# Designing a minibinder against Gallibacterium TusB

A tryptophan sits in a loop of TusB, a sulfur transfer complex subunit from Gallibacterium, at a site it shares with helix and strand residues. A 65-residue helical minibinder was edited against this site, and each candidate was compared with the reference, the best design up to that point. All structures and binding effects here are computed rather than measured, and may be mistaken.

Target sequence: MFYTLSHHHYDPQQLQALIANIIEQDALLCWQDGVLLPIKYPTIFQPISHYYLLENDVVARDLLSYFSTQQTNFSLITLADLVKLTEEYHPQIGL

Starting binder: SAEDAELVVRMARTQIKTGEEPPPLFLAFMRQVDIEEGLRVLERSDDPEKRAVAGLVLRIRRENQ

The predicted pose of the binder on its target:
């Protein structure tokens, strides 16, 4: 499964339930306003083994320095990397 | 940009199936990037597949405005 989160707000209980169901064959991307989610819900995102943030959306919101100072479980990715992820993980689920 | 238009065309080749609705992720990605000029260039490409896929993406864009 390729899960994508694009909104700055989700019900925290529903977000926790989604993240609890992520397995090694799945991928999670935060992009657009979704790059705010690890900041708003750090306890939900801290135990995730690995997830992705779209770099363009981090930079556009002046968040690069915040994420650069964190030792965290994420990778900043490009649009080209996003296209590669859509080729590796199936099906895609946008939330 | 021309690079982003190439990425949208690459994604469309694998994600868009005849007679099916475009996936929501494809629509969101297409809207994220500025691709109008790049798609028009690809519509005039020497590669017939790029021309066809670029034309398809431009039609999807118009229908989903």
């Amino acid at each position: 499964m390729f899960y994508t989160l694009s909104h700055h707000h989700y019900d925290p209980q529903q977000l926790q339930a989604l993240i609890a169901n992520i397995i090694e064959q799945d991928a999670l991307l935060c992009w657009q306003d979704g790059v705010l989610l690890p900041i708003k819900y750090p306890t939900i995102f801290q135990p995730i083994s690995h997830y992705y943030l779209l770099e363009n959306d981090v930079v556009a919101r002046d968040l690069l320095s915040y994420f650069s100072t964190q030792q965290t479980n994420f990778s900043l990715i490009t649009l080209a990397d996003l296209v590669k992820l859509t080729e590796e993980y199936h099906p895609q689920i946008g939330l | 940009s021309a690079e982003d238009a190439e990425l949208v065309v690459r994604m469309a080749r694998t994600q868009i199936k005849t007679g099916e609705e475009p996936p929501p992720l494809f629509l969101a990605f297409m809207r994220q990037v500025d691709i109008e000029e790049g798609l028009r260039v690809l519509e005039r490409s020497d590669d017939p597949e790029k021309r066809a896929v670029a034309g398809l993406v431009l039609r999807i864009r118009r229908e989903n405005q």

At the start, L7, R10 and M11 on the binder's first helix gathered around target V83, with R10 forming a salt bridge to target E87. On the second helix, binder L25, A28, F29 and Q32 surrounded that tryptophan, W31.

## 1. L25->R

L25->R scored below the starting design. The leucine had rested against target F2, T4, W31 and Q92, whereas the arginine variant could not be placed reliably. A charged side chain was probably a poor match for this partly aromatic patch.

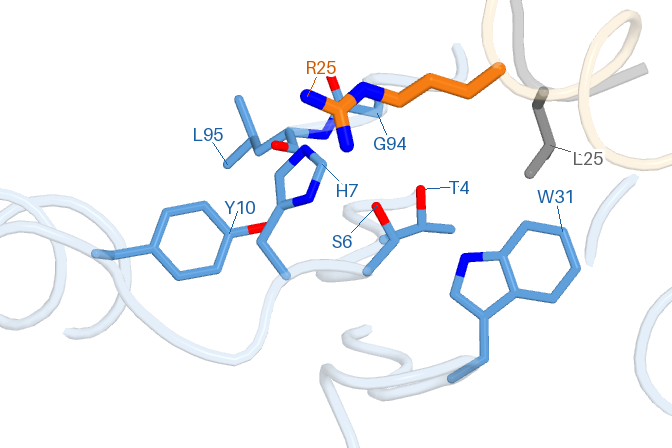
L25->R overlaid on the earlier pose near target T4, W31 and L95, with the old side chain gray, the new one orange and target residues blue. The close-ups each come from a single predicted structure, whose polar contacts are dashed; the text follows the consensus of the predictions, so the two can differ.

## 2. M11->F

M11->F outperformed the starting design in silico and became the reference. Methionine had reached only target V83, while phenylalanine covered both V83 and T86. A rigid, flat ring plausibly suited the nonpolar parts of these helix residues. The gain came even though binder L25 lost target F2 and Q92, and binder F29 lost target W31.

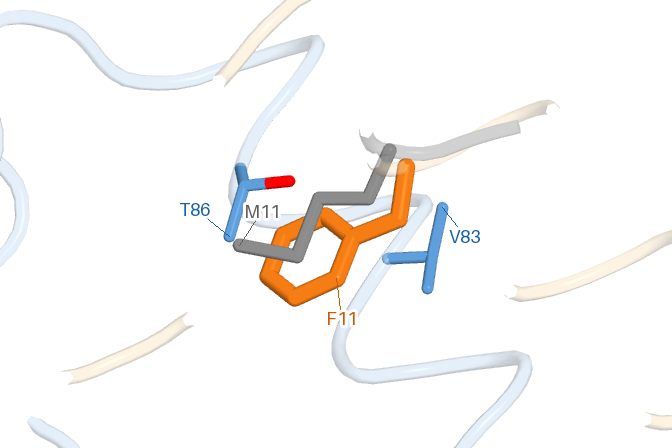
M11->F beside target V83 and T86.

## 3. F11->Y

F11->Y scored far below the reference. The ring's contacts with target V83 and T86 gave way to an uncertain binding arrangement. Tyrosine adds only a hydroxyl, so there may have been no room for that group, or no partner to repay its removal from water.

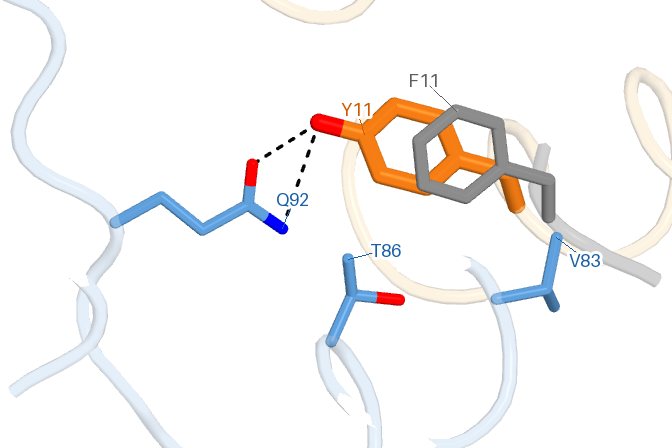
F11->Y with target V83, T86 and Q92.

## 4. L7->W

L7->W was expected to be a much weaker binder. Leucine had nestled against L79, A80 and V83 on the target helix, but with tryptophan no dependable complex emerged. The double ring was probably too bulky for that spot.

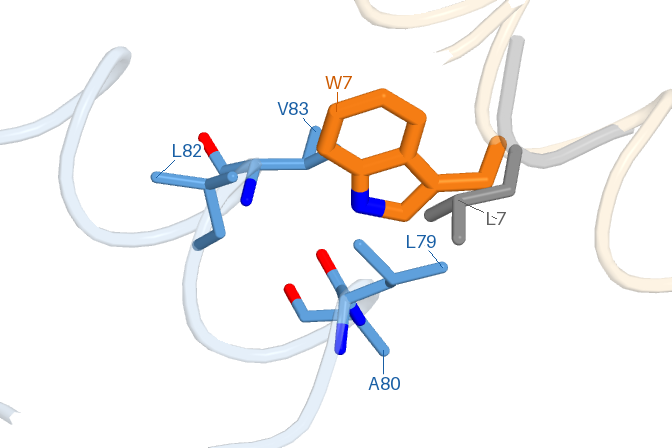
L7->W overlaid on the earlier pose, near target L79, A80, L82 and V83.

## 5. T14->R

T14->R underperformed badly in silico. Threonine had only grazed target T86 and E87, yet replacing it left the binder's position in doubt. Arginine can pair with glutamate, but its length may have been awkward so close to the target helix.

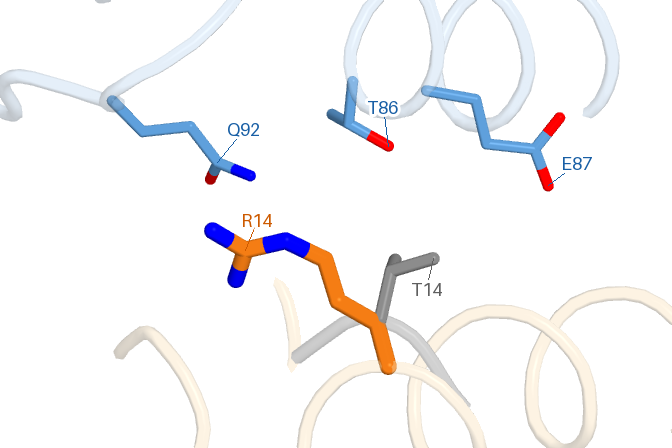
T14->R overlaid on the earlier pose, near target T86, E87 and Q92.

## 6. F11->L

With F11->L, the candidate scored far below the reference. Phenylalanine had spanned target V83 and T86, and the leucine variant found no convincing fit. Being hydrophobic was evidently not enough: a short, branched side chain may have lacked the reach of either phenylalanine or the original methionine.

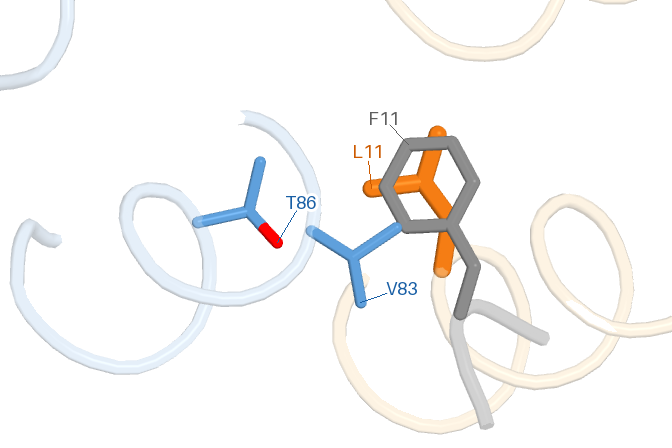
F11->L next to target V83 and T86.

## 7. Q32->Y

Q32->Y was expected to be a stronger binder and took over as the reference, keeping F11. In the previous reference, the binder's glutamine had only brushed the surrounding target residues. Tyrosine lay against target L54 and L79 and formed a hydrogen bond with D57, so a ring with a polar tip seemed to suit this mixed surface. On the other helix, binder T14 settled against target T86 and E87, with a hydrogen bond to T86.

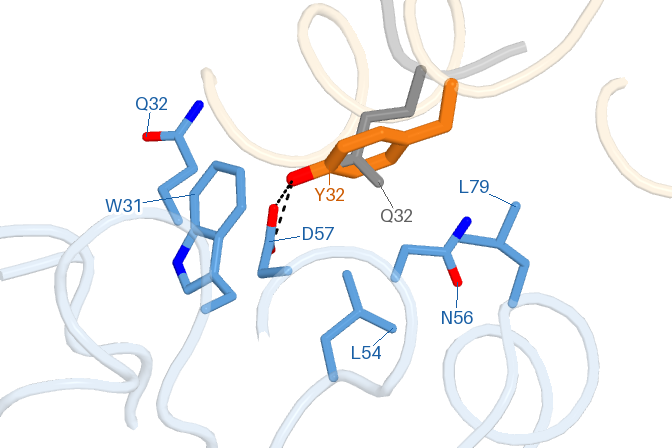
Q32->Y among target W31, Q32, L54, N56, D57 and L79.

## 8. P24->I

P24->I underperformed the reference in silico. Proline had lightly touched target W31, and isoleucine made no lasting contact. Binder T14 lost its hold on target T86, while binder L25 traded target L82 for Q92. Proline may have mattered mainly by shaping the beginning of the second helix.

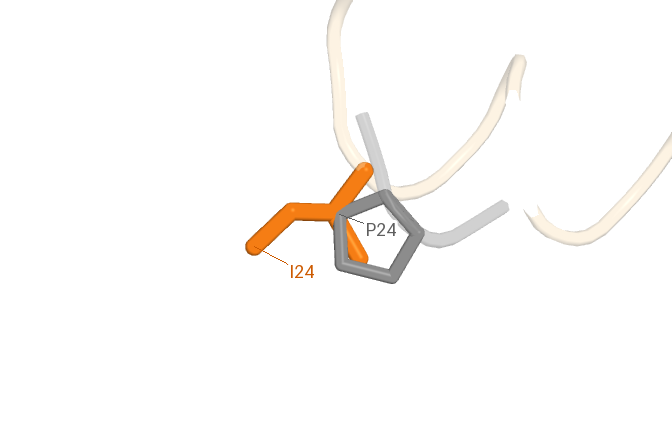
P24->I, with no target residue close enough to be drawn.

## 9. T14->R

T14->R, now alongside Y32, scored below the reference. Arginine reached target H90 but gave up threonine's contacts with T86 and E87, including the hydrogen bond. Binder L25 exchanged target L82 for F2 and Q92, and binder Y32 gained target W31. Those additions apparently did not make up for losing a small, close-fitting residue.

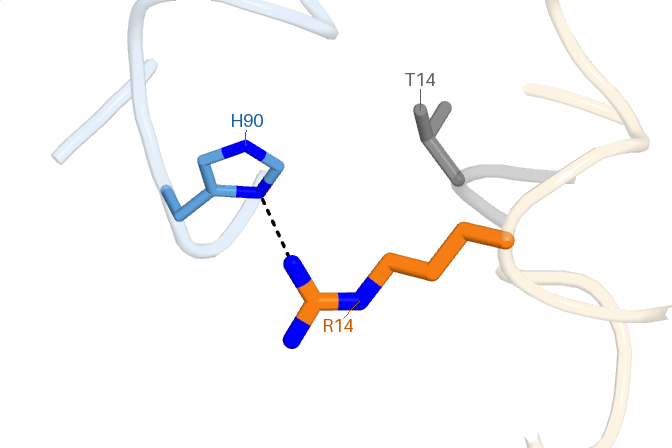
T14->R near target H90, with the old binder overlaid on the new pose.

## 10. F11->W

F11->W was expected to be a far weaker binder. Where phenylalanine had covered target V83 and T86, tryptophan left the complex poorly defined. Together with the tyrosine and leucine results, this suggested a narrow preference for a nonpolar ring of phenylalanine's size.

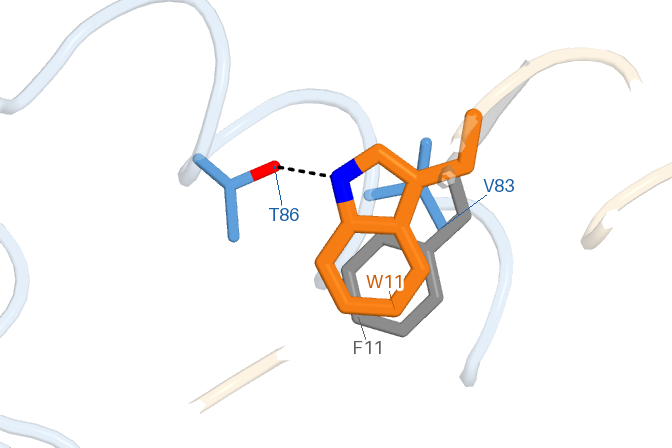
F11->W alongside target V83 and T86.

## 11. L25->F

L25->F scored above the reference and replaced it, joining F11 and Y32. By this stage leucine had been touching target W31 and L82. Phenylalanine kept W31 and, in place of L82, reached F2, T4, T86 and Q92. Its broad ring probably filled the space between the target's strands, loop and helix better, while staying uncharged. Binder Y32 also gained target W31, although binder Q15 lost its hydrogen bond to target Q92.

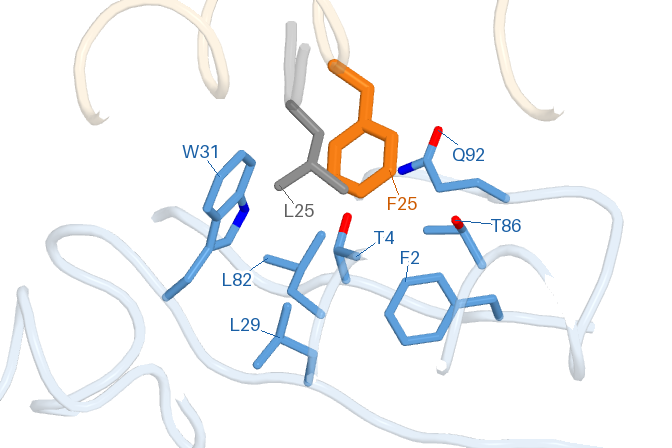
L25->F surrounded by target F2, T4, W31, L82, T86 and Q92.

## 12. Y32->A

Y32->A underperformed by a wide margin in silico. Tyrosine had engaged target W31, L54, N56, D57 and L79, with a hydrogen bond to D57. A methyl group could span little of that surface, and the variant had no trustworthy placement, which supported tyrosine's role as an anchor.

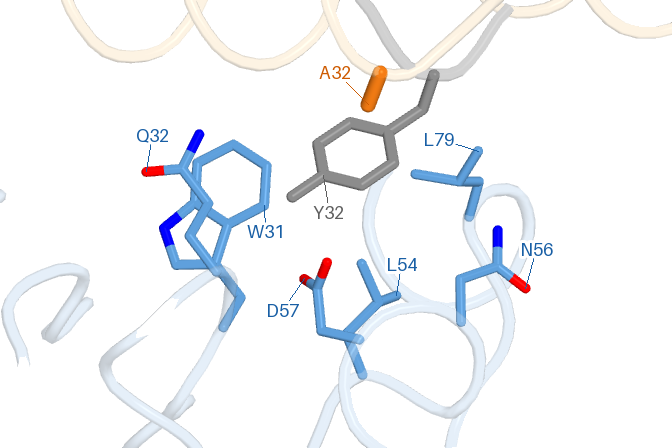
Y32->A facing target W31, Q32, L54, N56, D57 and L79.

## 13. T14->R

T14->R, this time with F25 present, was expected to be a weaker binder. Arginine touched target E87 without forming a salt bridge, and threonine's contact and hydrogen bond with T86 disappeared. Arginine had now fallen short in three backgrounds, so a nearby acidic residue seemed insufficient reason to put a long cation here.

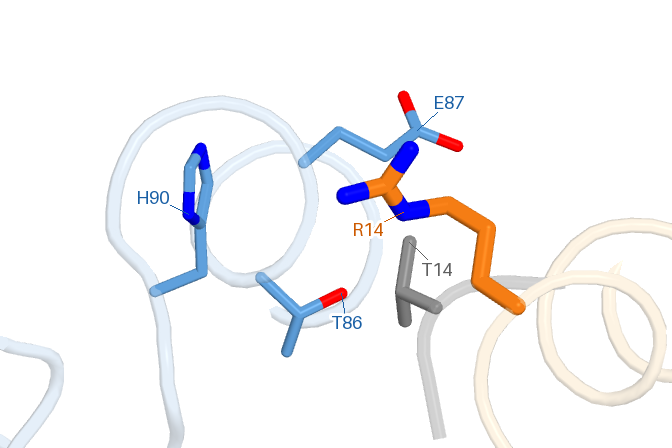
T14->R near target T86, E87 and H90.

## 14. Q15->Y

Q15->Y scored far below the reference. Glutamine had only skimmed target T86 and Q92. Tyrosine made a hydrogen bond to Q92, and binder F25 gained target L82, but binder T14 lost both T86 and E87 on the target. The larger side chain may have bought its new bond by displacing its neighbour.

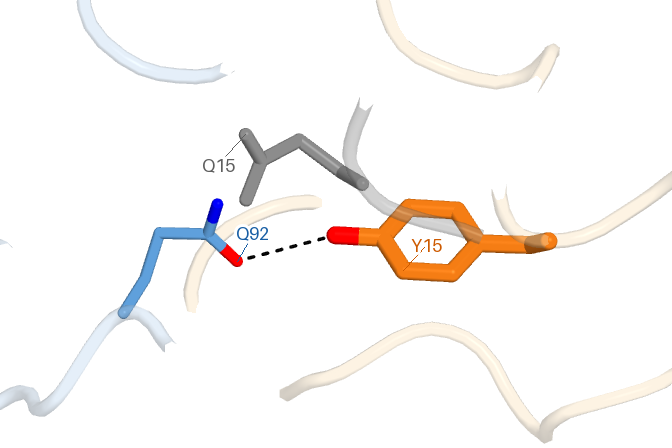
Q15->Y near target Q92, with the old binder overlaid on the new pose.

## 15. A52->E

In silico, A52->E underperformed the reference. Neither residue at this position on the binder's fourth helix kept in contact with the target, and the only change at the interface was binder F25 gaining target L82. The contacts did not explain the drop.

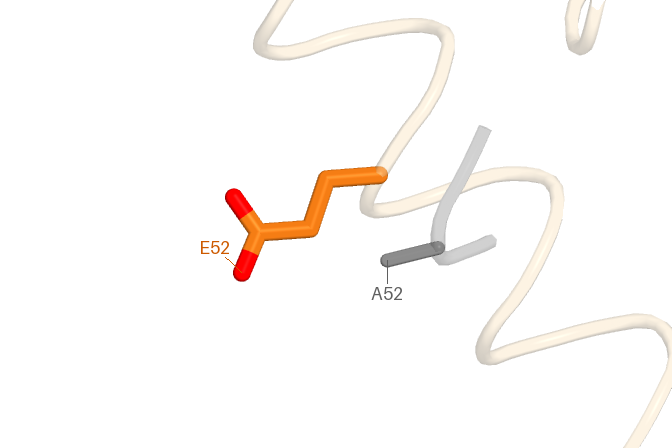
A52->E, with no target residue within drawing range.

## 16. F29->L

F29->L was expected to be a much weaker binder. Phenylalanine had pressed into target L79, L82 and V83, whereas leucine merely brushed W31 and L79. The first helix changed partners too: binder F11 swapped target V83 for Q92, and binder Q15 took over hydrogen bonding to target T86 from T14. The smaller side chain probably left the hydrophobic centre of the interface underfilled.

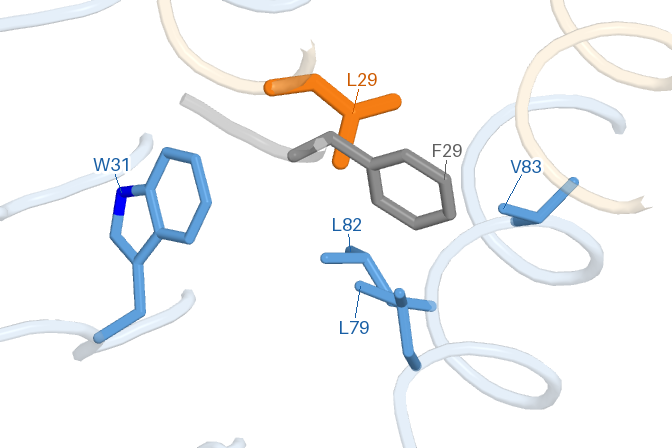
F29->L opposite target W31, L79, L82 and V83.

## 17. D46->P

D46->P scored about level with the reference, which stayed in place. This binder loop position had no persistent contact with the target as either aspartate or proline. The loop appeared to tolerate losing a charge and gaining a stiffer backbone, without benefiting.

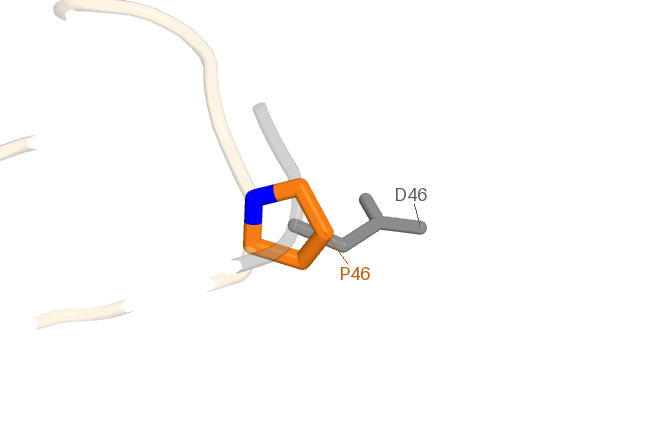
D46->P, with no target residue near enough to show.

## 18. V33->Y

V33->Y underperformed heavily in silico. Valine, in a binder loop, had just grazed target L79, while tyrosine reached L54, N56 and L79, all already served by binder Y32. Y32 shifted from target W31 to target Q32, and binder T14 lost target T86. Although binder F25 and F29 each gained a partner, the adjacent tyrosines may have competed for one patch.

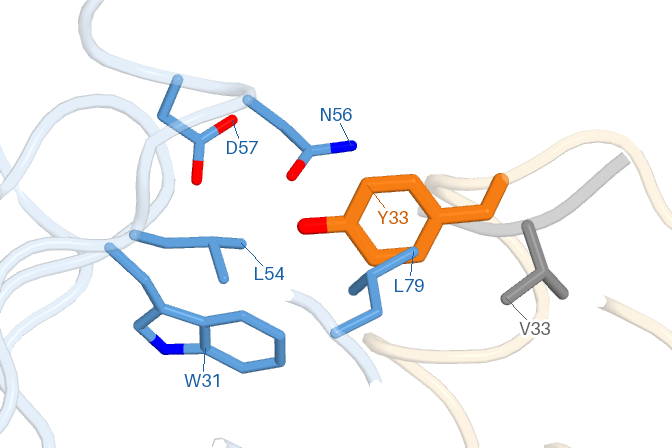
V33->Y near target W31, L54, N56, D57 and L79, with the old binder overlaid on the new pose.

## 19. L7->Y

L7->Y scored far below the reference. Leucine's fit against target L79, A80 and V83 was replaced by a complex that could not be modelled with confidence. As with tryptophan, an aromatic ring seemed too large for this position.

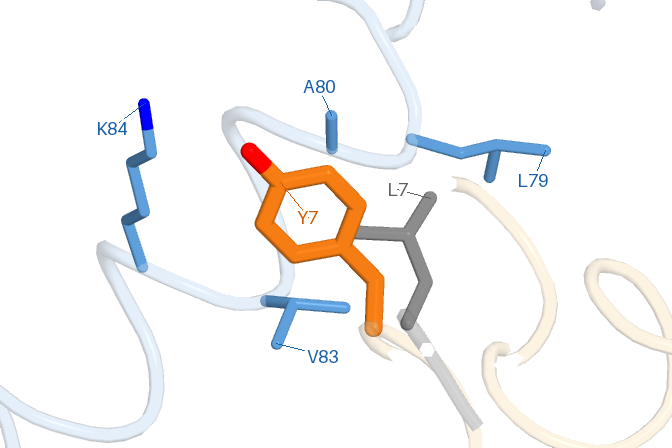
L7->Y beside target L79, A80, V83 and K84.

## The resulting design

The best design overall was candidate 11, carrying M11->F/L25->F/Q32->Y. It scored far above the starting design, and its interface was predicted with confidence.

Final binder: SAEDAELVVRFARTQIKTGEEPPPFFLAFMRYVDIEEGLRVLERSDDPEKRAVAGLVLRIRRENQ

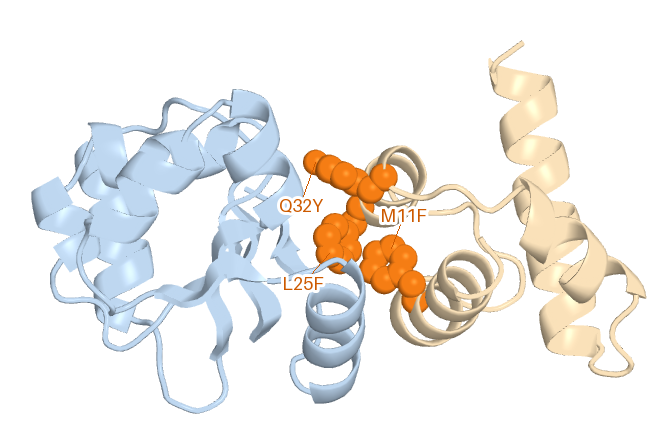
The whole final complex, with the target pale blue, the binder pale orange and side chains that differ from the start shown as orange spheres.

## What this target wants from a binder

The predictions favored a hydrophobic core against the target helix bearing L79, L82 and V83. Binder position 7 did best with leucine, and positions 11 and 29 with phenylalanine. Around target W31, they favored phenylalanine at binder position 25, reaching the strand residues F2, T4 and Q92, and tyrosine at position 32, covering L54 and L79 while hydrogen bonding to D57.

Beside this core, a compact threonine at binder position 14 was preferred, with its hydrogen bond to target T86. Binder R10 kept its salt bridge to target E87, and binder A28 stayed against target W31, though neither was varied.

The predictions argued against large rings at binder position 7, arginine at 14 or 25, and any tested departure from phenylalanine at 11. They also disfavored shrinking 29 or 32, replacing P24 with isoleucine, and putting glutamate at 52. Tyrosine at 15 or 33 added contacts but scored much lower, so the models favored new contacts that left the existing anchors seated.